A methionine on one strand of the target, a Bro-N domain-containing protein from Bacillales, lies where CDR2 and CDR3 of the starting nanobody meet, in a hydrophobic patch bordered by acidic residues.

Target sequence: MKTIIRISDVLFKKYGYYVPISEIGYESHEFYAEEIDEALVPKYVIEHLAEPITTESASYTDANGDYYLVMHIETGEVEPYEVWMINDEIIPNFTEMGE

Starting nanobody: QVQLVESGGGLVQPGGSLRLSCAASGFNFPIYAMGWFRQDPGKEREFVAALSAFGGTTAYADSVKGRFTISRDNAKNTLYLQMNNPKPEDTAVYYCARRDALKLSTSPSGYDYWGQGTQVTVSS

Predicted structure:
Amino acid sequence: MKTIIRISDVLFKKYGYYVPISEIGYESHEFYAEEIDEALVPKYVIEHLAEPITTESASYTDANGDYYLVMHIETGEVEPYEVWMINDEIIPNFTEMGE
Amino acid sequence: QVQLVESGGGLVQPGGSLRLSCAASGFNFPIYAMGWFRQDPGKEREFVAALSAFGGTTAYADSVKGRFTISRDNAKNTLYLQMNNPKPEDTAVYYCARRDALKLSTSPSGYDYWGQGTQVTVSS
Repeated sequence: MKTIIRISDVLFKKYGYYVPISEIGYESHEFYAEEIDEALVPKYVIEHLAEPITTESASYTDANGDYYLVMHIETGEVEPYEVWMINDEIIPNFTEMGE
Repeated sequence: QVQLVESGGGLVQPGGSLRLSCAASGFNFPIYAMGWFRQDPGKEREFVAALSAFGGTTAYADSVKGRFTISRDNAKNTLYLQMNNPKPEDTAVYYCARRDALKLSTSPSGYDYWGQGTQVTVSS
């Protein structure tokens, strides 16, 4: 699962966290376009995709209680559309900050 | 098992405030849209407020705009409804509901799991 590898790699690079797979929350889900919030995923990303649209997410809560989540929306491109949430905020460019 | 448990209801005076809580368990709370609805006996459930997955988008019934605030704490799996300046018309049983979608809905039929409800009574 790409999101499990993705969250593990990003948290290791940013914080030195070694996160066992057993501590990562993972979910795969399918949505129809009308079920996807435009504020989270721009309409141009999904408007031409065959439905249902496949998503997967991975999450981890660290020892300080900070919550990390990455979601991928499958688009048929080599790279999926990626969304990060840290605690209660969508963080654009999370993977680029503090590198 | 998906569970939604409301709390914080009770008696409140007009112009006061009350905060409702909804403790969620048995599912990955942050990726689901959530809503508050209310109901008088013998009537259909009425939309109050909703919040998208992650909390990025909100919607309110016109009757509560500017007075009520929906919010979520995704680390604590908890949904809130802050009720400021309540009116006697706000007296009802308040229900927390989950939608199996990222996007919110203002219709009760868009929600698949419901709590047992908490009574709010606004004295006149």

All structures and outcomes here are a structural model's predictions, plausible but untested. Numbering is sequential along each chain, and every mutation is in the binder. Each candidate is compared with the parent, the best design so far, which stays in place unless a candidate improves on it.

## Candidate 1

Problem: What does P to G at position 30, in CDR1, do?

Solution: It is predicted to stabilize the complex greatly and is carried forward. Proline rests against target Y67 and M85, which glycine only grazes. However, binder N28 gains hydrogen bonds to target S59 and the G25 backbone, and binder N74 settles against target Y67. Removing the rigid ring probably lets the loop seat better.

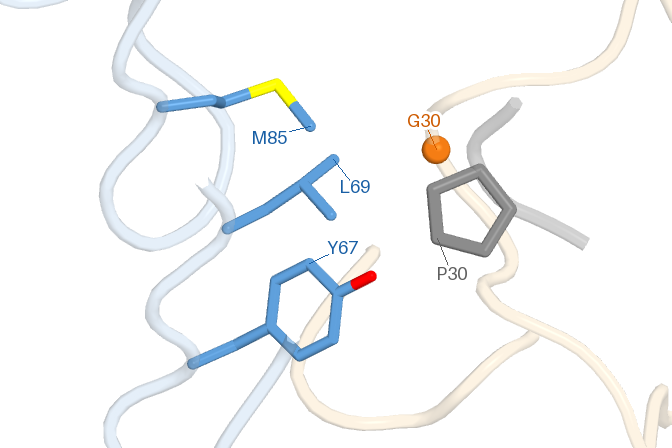
P to G at position 30, with the old side chain gray, the new one orange, and target Y67, L69 and M85 blue. Dashes in these pictures mark polar contacts in a single prediction; the description keeps to bonds found in a majority of the models.

## Candidate 2

Problem: How does F to Y at position 54, in CDR2, fare?

Solution: Strong destabilization is predicted. Phenylalanine nestles among target L40, L69, M71, V83, M85 and I90, whereas tyrosine keeps only L40 and M85. In this parent, the pocket apparently fails to accommodate the added hydroxyl.

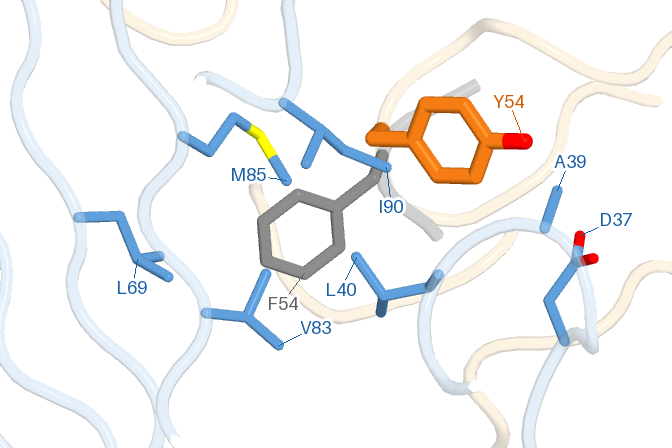
F to Y at position 54, near target L40, L69, V83, M85 and I90.

## Candidate 3

Problem: What follows from L to M at position 102, in CDR3?

Solution: The mutation is predicted to destabilize the complex. Both residues contact target F31, I36 and M71 and share a backbone hydrogen bond with target E35, so local contacts do not explain the result. Elsewhere, binder T57 loses its hydrogen bond to target D37.

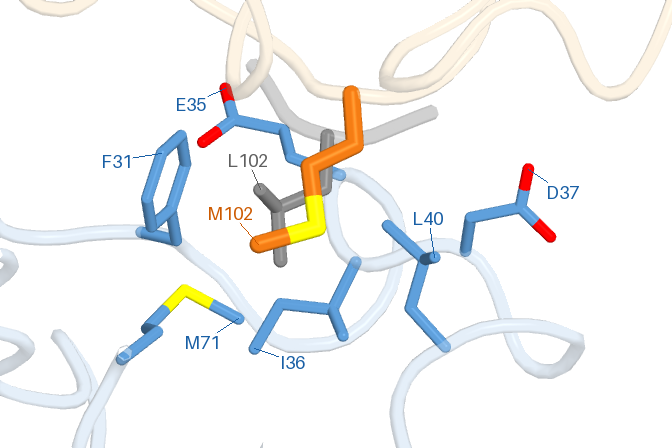
L to M at position 102, near target F31, E35, I36 and M71.

## Candidate 4

Problem: What about L to S at position 102?

Solution: The predicted complex is much less stable. Serine adds hydrogen bonds to the backbone of target E35 and D37 but gives up leucine's packing against target F31, I36 and M71. The polar bonds seem a poor substitute for buried hydrophobic surface.

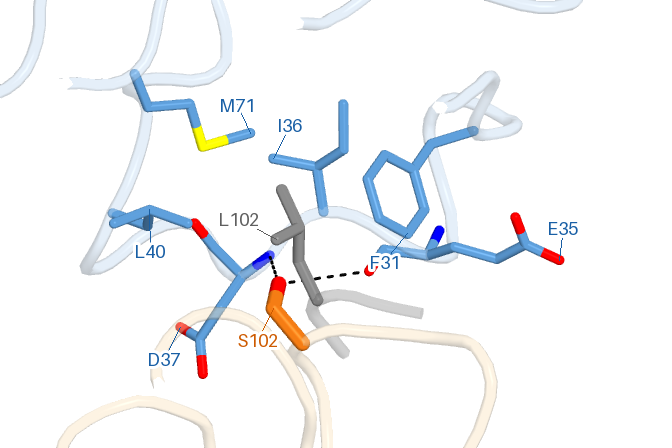
L to S at position 102, beside target F31, E35, I36, D37 and M71.

## Candidate 5

Problem: How does N to G at position 28, in CDR1, affect the complex?

Solution: Glycine is predicted to destabilize it severely. The binder backbone still bonds to target E27, but asparagine's packing there disappears, along with its hydrogen bonds to target S57, S59 and the G25 backbone. A new salt bridge from binder R72 to target D88 apparently cannot compensate.

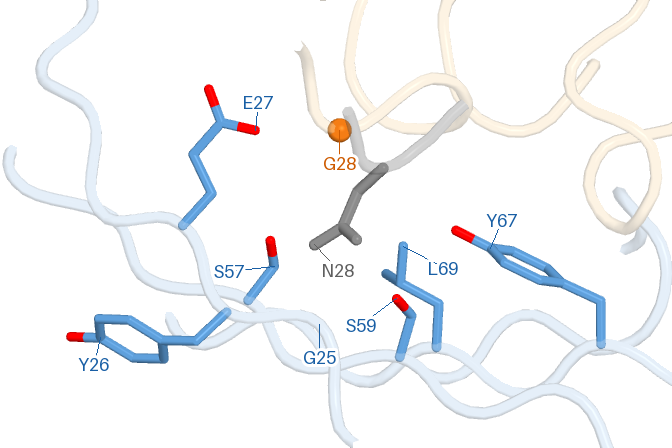
N to G at position 28, near target G25, E27, S57 and S59.

## Candidate 6

Problem: What happens with N to Y at position 28?

Solution: A large loss of stability is predicted. Tyrosine retains contact with target E27 and S59 but lacks the hydrogen bonds to target G25 and S57. Binder I31 also separates from target S57, suggesting that the bulky ring displaces the loop.

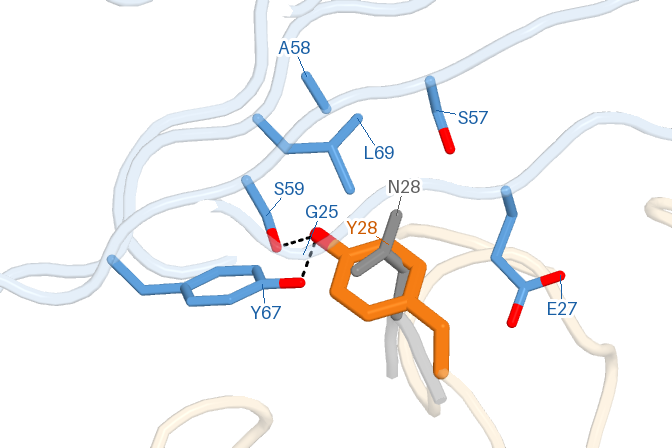
N to Y at position 28, beside target G25, E27, S57 and S59.

## Candidate 7

Problem: What is the effect of G to A at position 56, in CDR2?

Solution: Alanine is predicted to stabilize the complex, and this candidate becomes the parent. Glycine only brushes target D37 and A39, while the new methyl group sits against target A39 and L40, probably filling a small gap. Binder F54 also gains contact with target W84.

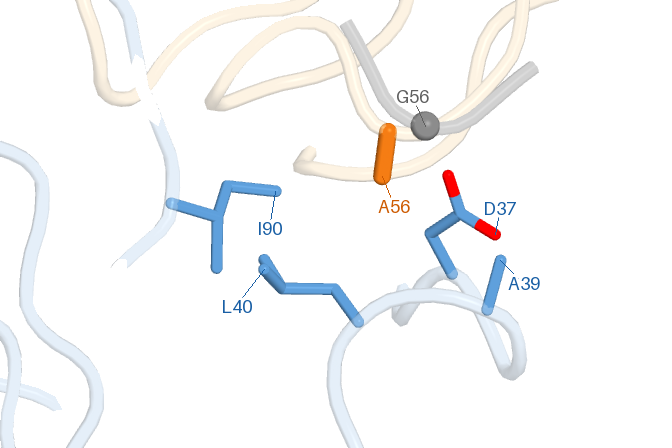
G to A at position 56, near target D37, A39 and L40.

## Candidate 8

Problem: How does L to M at position 102 fare in this parent?

Solution: It is again predicted to destabilize the complex. Methionine keeps leucine's contacts and also reaches target D37 and L40, but binder S52 and A56 lose their packing against target D37 and A39, respectively. Leucine's compact, branched shape may simply fit better.

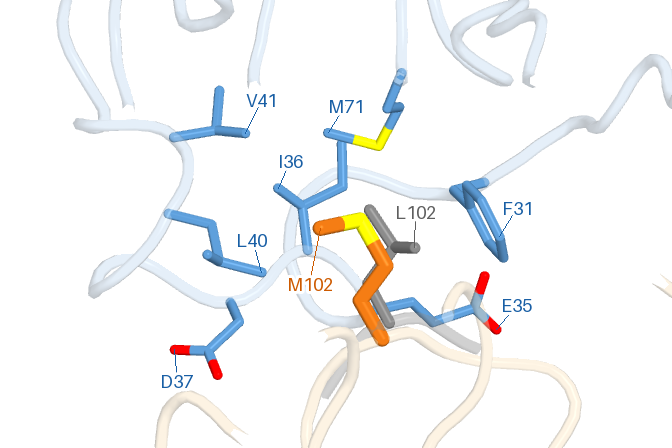
L to M at position 102, among target F31, I36, D37, L40 and M71.

## Candidate 9

Problem: What does N to V at position 28 do?

Solution: Predicted stability is essentially unchanged, so the parent keeps asparagine. Valine preserves the contacts with target E27 and trades hydrogen bonds to target S57, S59 and Y67 for packing against target G25 and Y26. Given the glycine and tyrosine results, moderate size may matter more here than polarity.

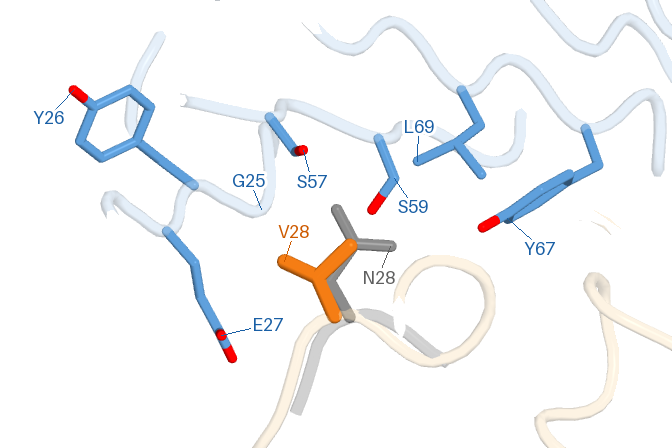
N to V at position 28, near target G25, Y26, E27, S57 and S59.

## Candidate 10

Problem: What comes of combining S to N at position 52, in CDR2, with D to V at position 100 and L to A at position 102, in CDR3?

Solution: Together they are predicted to destabilize the complex greatly. Position 52 keeps its contacts with target D37, and position 100 remains peripheral. Alanine loses leucine's packing against target F31, I36 and M71. That loss is the likeliest cause, given the serine result at 102, though no mutation is isolated here.

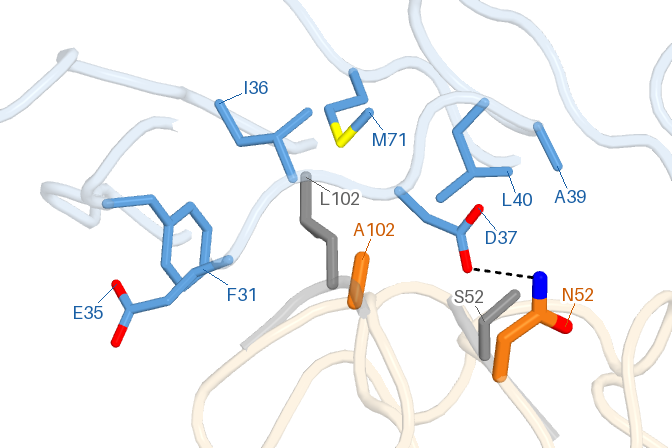
L to A at position 102 and S to N at position 52, near target F31, I36, D37 and M71.

## Candidate 11

Problem: How does the complex respond to F to L at position 54?

Solution: Destabilization is predicted. Leucine still meets target L40, L69, M85 and I90 but no longer reaches M71, V83 or W84. It seems too short to fill the pocket as the ring does.

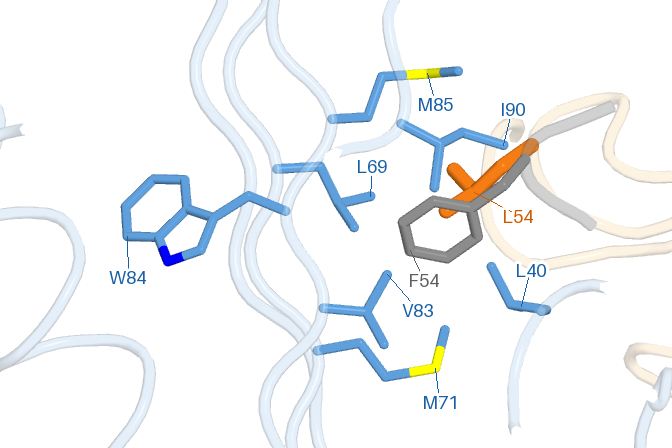
F to L at position 54, among target L40, L69, M71, V83, W84 and M85.

## Candidate 12

Problem: What results from I to M at position 31, in CDR1, F to Y at position 54, and G to E at position 110, in CDR3?

Solution: The combination is predicted to stabilize the complex, and all three mutations are carried forward. Tyrosine now keeps all of phenylalanine's packing and adds hydrogen bonds to the backbone of target M71 and V83. Binder M31 retains isoleucine's contacts with target S57 and L69 and exchanges target E27 for M71. Position 110 makes no lasting contact before or after, while binder R99 gains a salt bridge to target E34.

Tyrosine alone fares badly in candidate 2, so its fit probably depends on its surroundings, perhaps binder M31 or A56. No single mutation can take the credit.

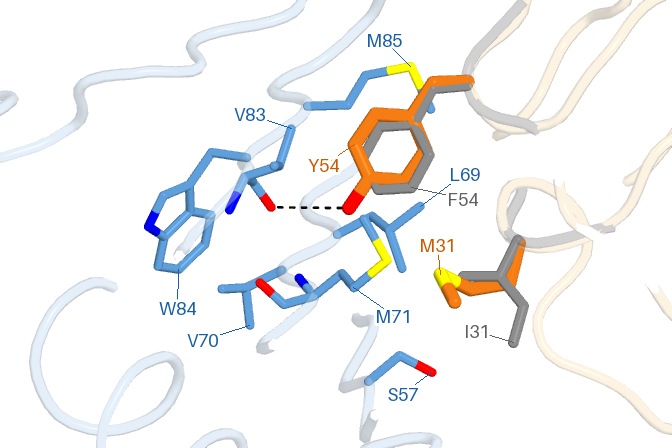
F to Y at position 54 and I to M at position 31, near target S57, L69, M71 and V83.

## Candidate 13

Problem: What does L to Y at position 102 bring?

Solution: It is predicted to destabilize the complex sharply. The ring keeps leucine's contacts, adds target L40 and hydrogen-bonds to target T55. Meanwhile, binder Y54 loses its bonds to the backbone of target M71 and V83, suggesting that extra bulk at 102 disturbs the neighboring pocket.

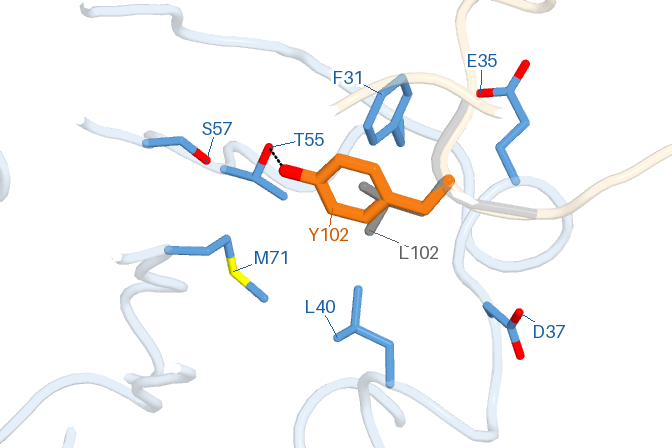
L to Y at position 102, near target F31, L40, T55 and M71.

## Candidate 14

Problem: How do F to N at position 27, in CDR1, Y to N at position 54, and A to G at position 101, in CDR3, fare together?

Solution: A far less stable complex is predicted. Binder N27 gains packing against target G25 and E27, but binder N54 keeps only target L40 from the pocket, and binder G101 merely skims target E35, where alanine packs. The emptied pocket is a plausible cause, although the effects cannot be separated.

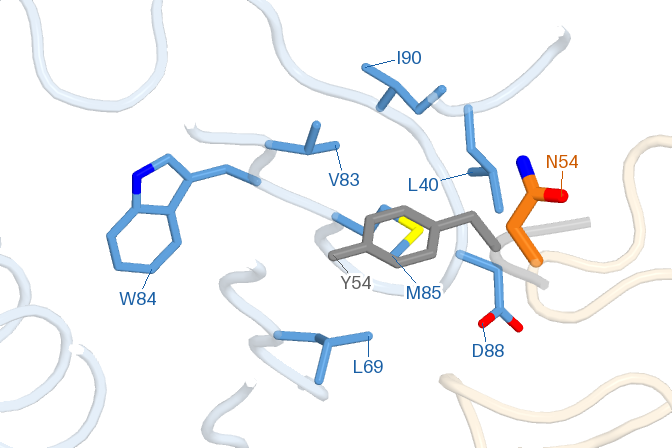
Y to N at position 54, near target L40, L69, V83, W84 and M85.

## Candidate 15

Problem: What follows from Y to F at position 32, in CDR1, Y to L at position 54, and R to K at position 99, in CDR3?

Solution: This set is predicted to destabilize the complex. Binder F32 loses the hydrogen bond to target E27, and binder K99 lacks the salt bridge to target E34. Binder L54 retains much of the pocket packing but misses target M71, W84 and the backbone hydrogen bonds. Any of these losses may contribute.

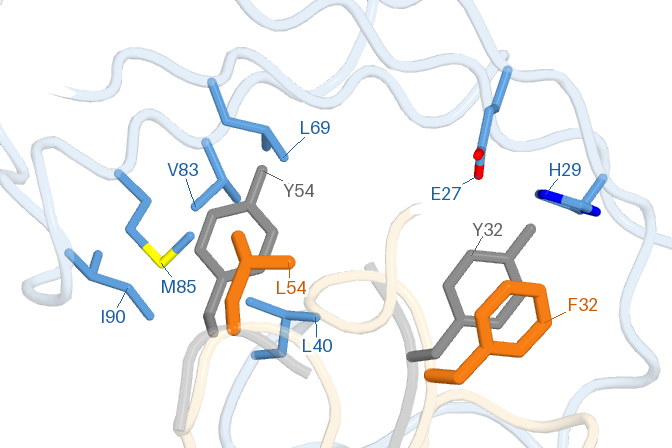
Y to L at position 54 and Y to F at position 32, near target E27, H29, L40 and M85.

## Candidate 16

Problem: What happens with Y to F at position 32, A to T at position 53, in CDR2, and Y to R at position 54?

Solution: Severe destabilization is predicted. Binder F32 cannot hydrogen-bond to target E27 as tyrosine does, position 53 stays marginal, and binder R54 keeps only target M85 and I90. Binder S52 also lets go of target D37. A charged side chain probably suits the hydrophobic pocket poorly, though arginine is not tested alone.

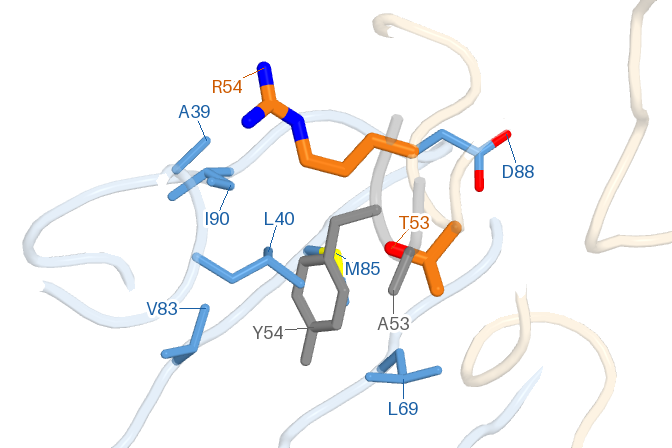
Y to R at position 54 and A to T at position 53, near target L40, M85, D88 and I90.

## The resulting design

Candidate 12 is the best overall, with a complex predicted to be far more stable than the starting one. It carries P to G at position 30, I to M at 31, F to Y at 54, G to A at 56 and G to E at 110.

Final sequence: QVQLVESGGGLVQPGGSLRLSCAASGFNFGMYAMGWFRQDPGKEREFVAALSAYGATTAYADSVKGRFTISRDNAKNTLYLQMNNPKPEDTAVYYCARRDALKLSTSPSEYDYWGQGTQVTVSS

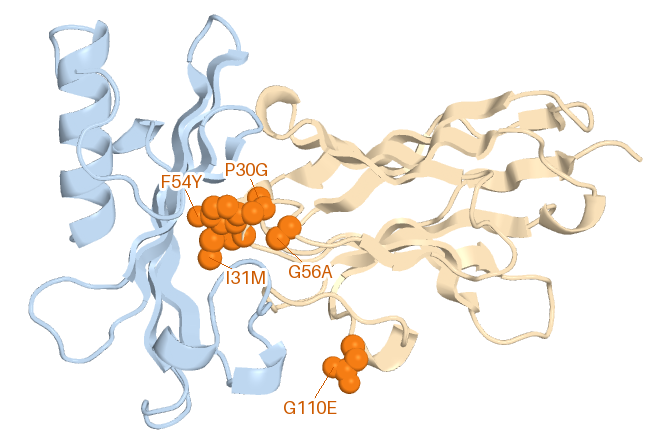
The whole final complex, with the target pale blue, the binder pale orange and side chains that differ from the start as orange spheres.

## What the target wants

The predictions favor hydrophobic anchors at binder positions 54 and 102, both touching target M71. Position 54 does best with an aromatic ring among target L40, L69, V83 and M85, with tyrosine favored only in a setting where it also bonds to the target backbone. Position 102 does best with leucine against target F31 and I36.

Around these anchors, they favor glycine at binder position 30, alanine at 56 and a modest side chain, asparagine or valine, at 28. The best design also meets the acidic rim with polar groups: binder Y32 at target E27, binder S52 and T57 at target D37, and binder R99 at target E34.

The predictions argue against shrinking, lengthening or enlarging the leucine at 102, against glycine or a bulky ring at 28, and against leucine at 54. On the weaker evidence of combined mutations, they also disfavor small polar or charged residues at 54.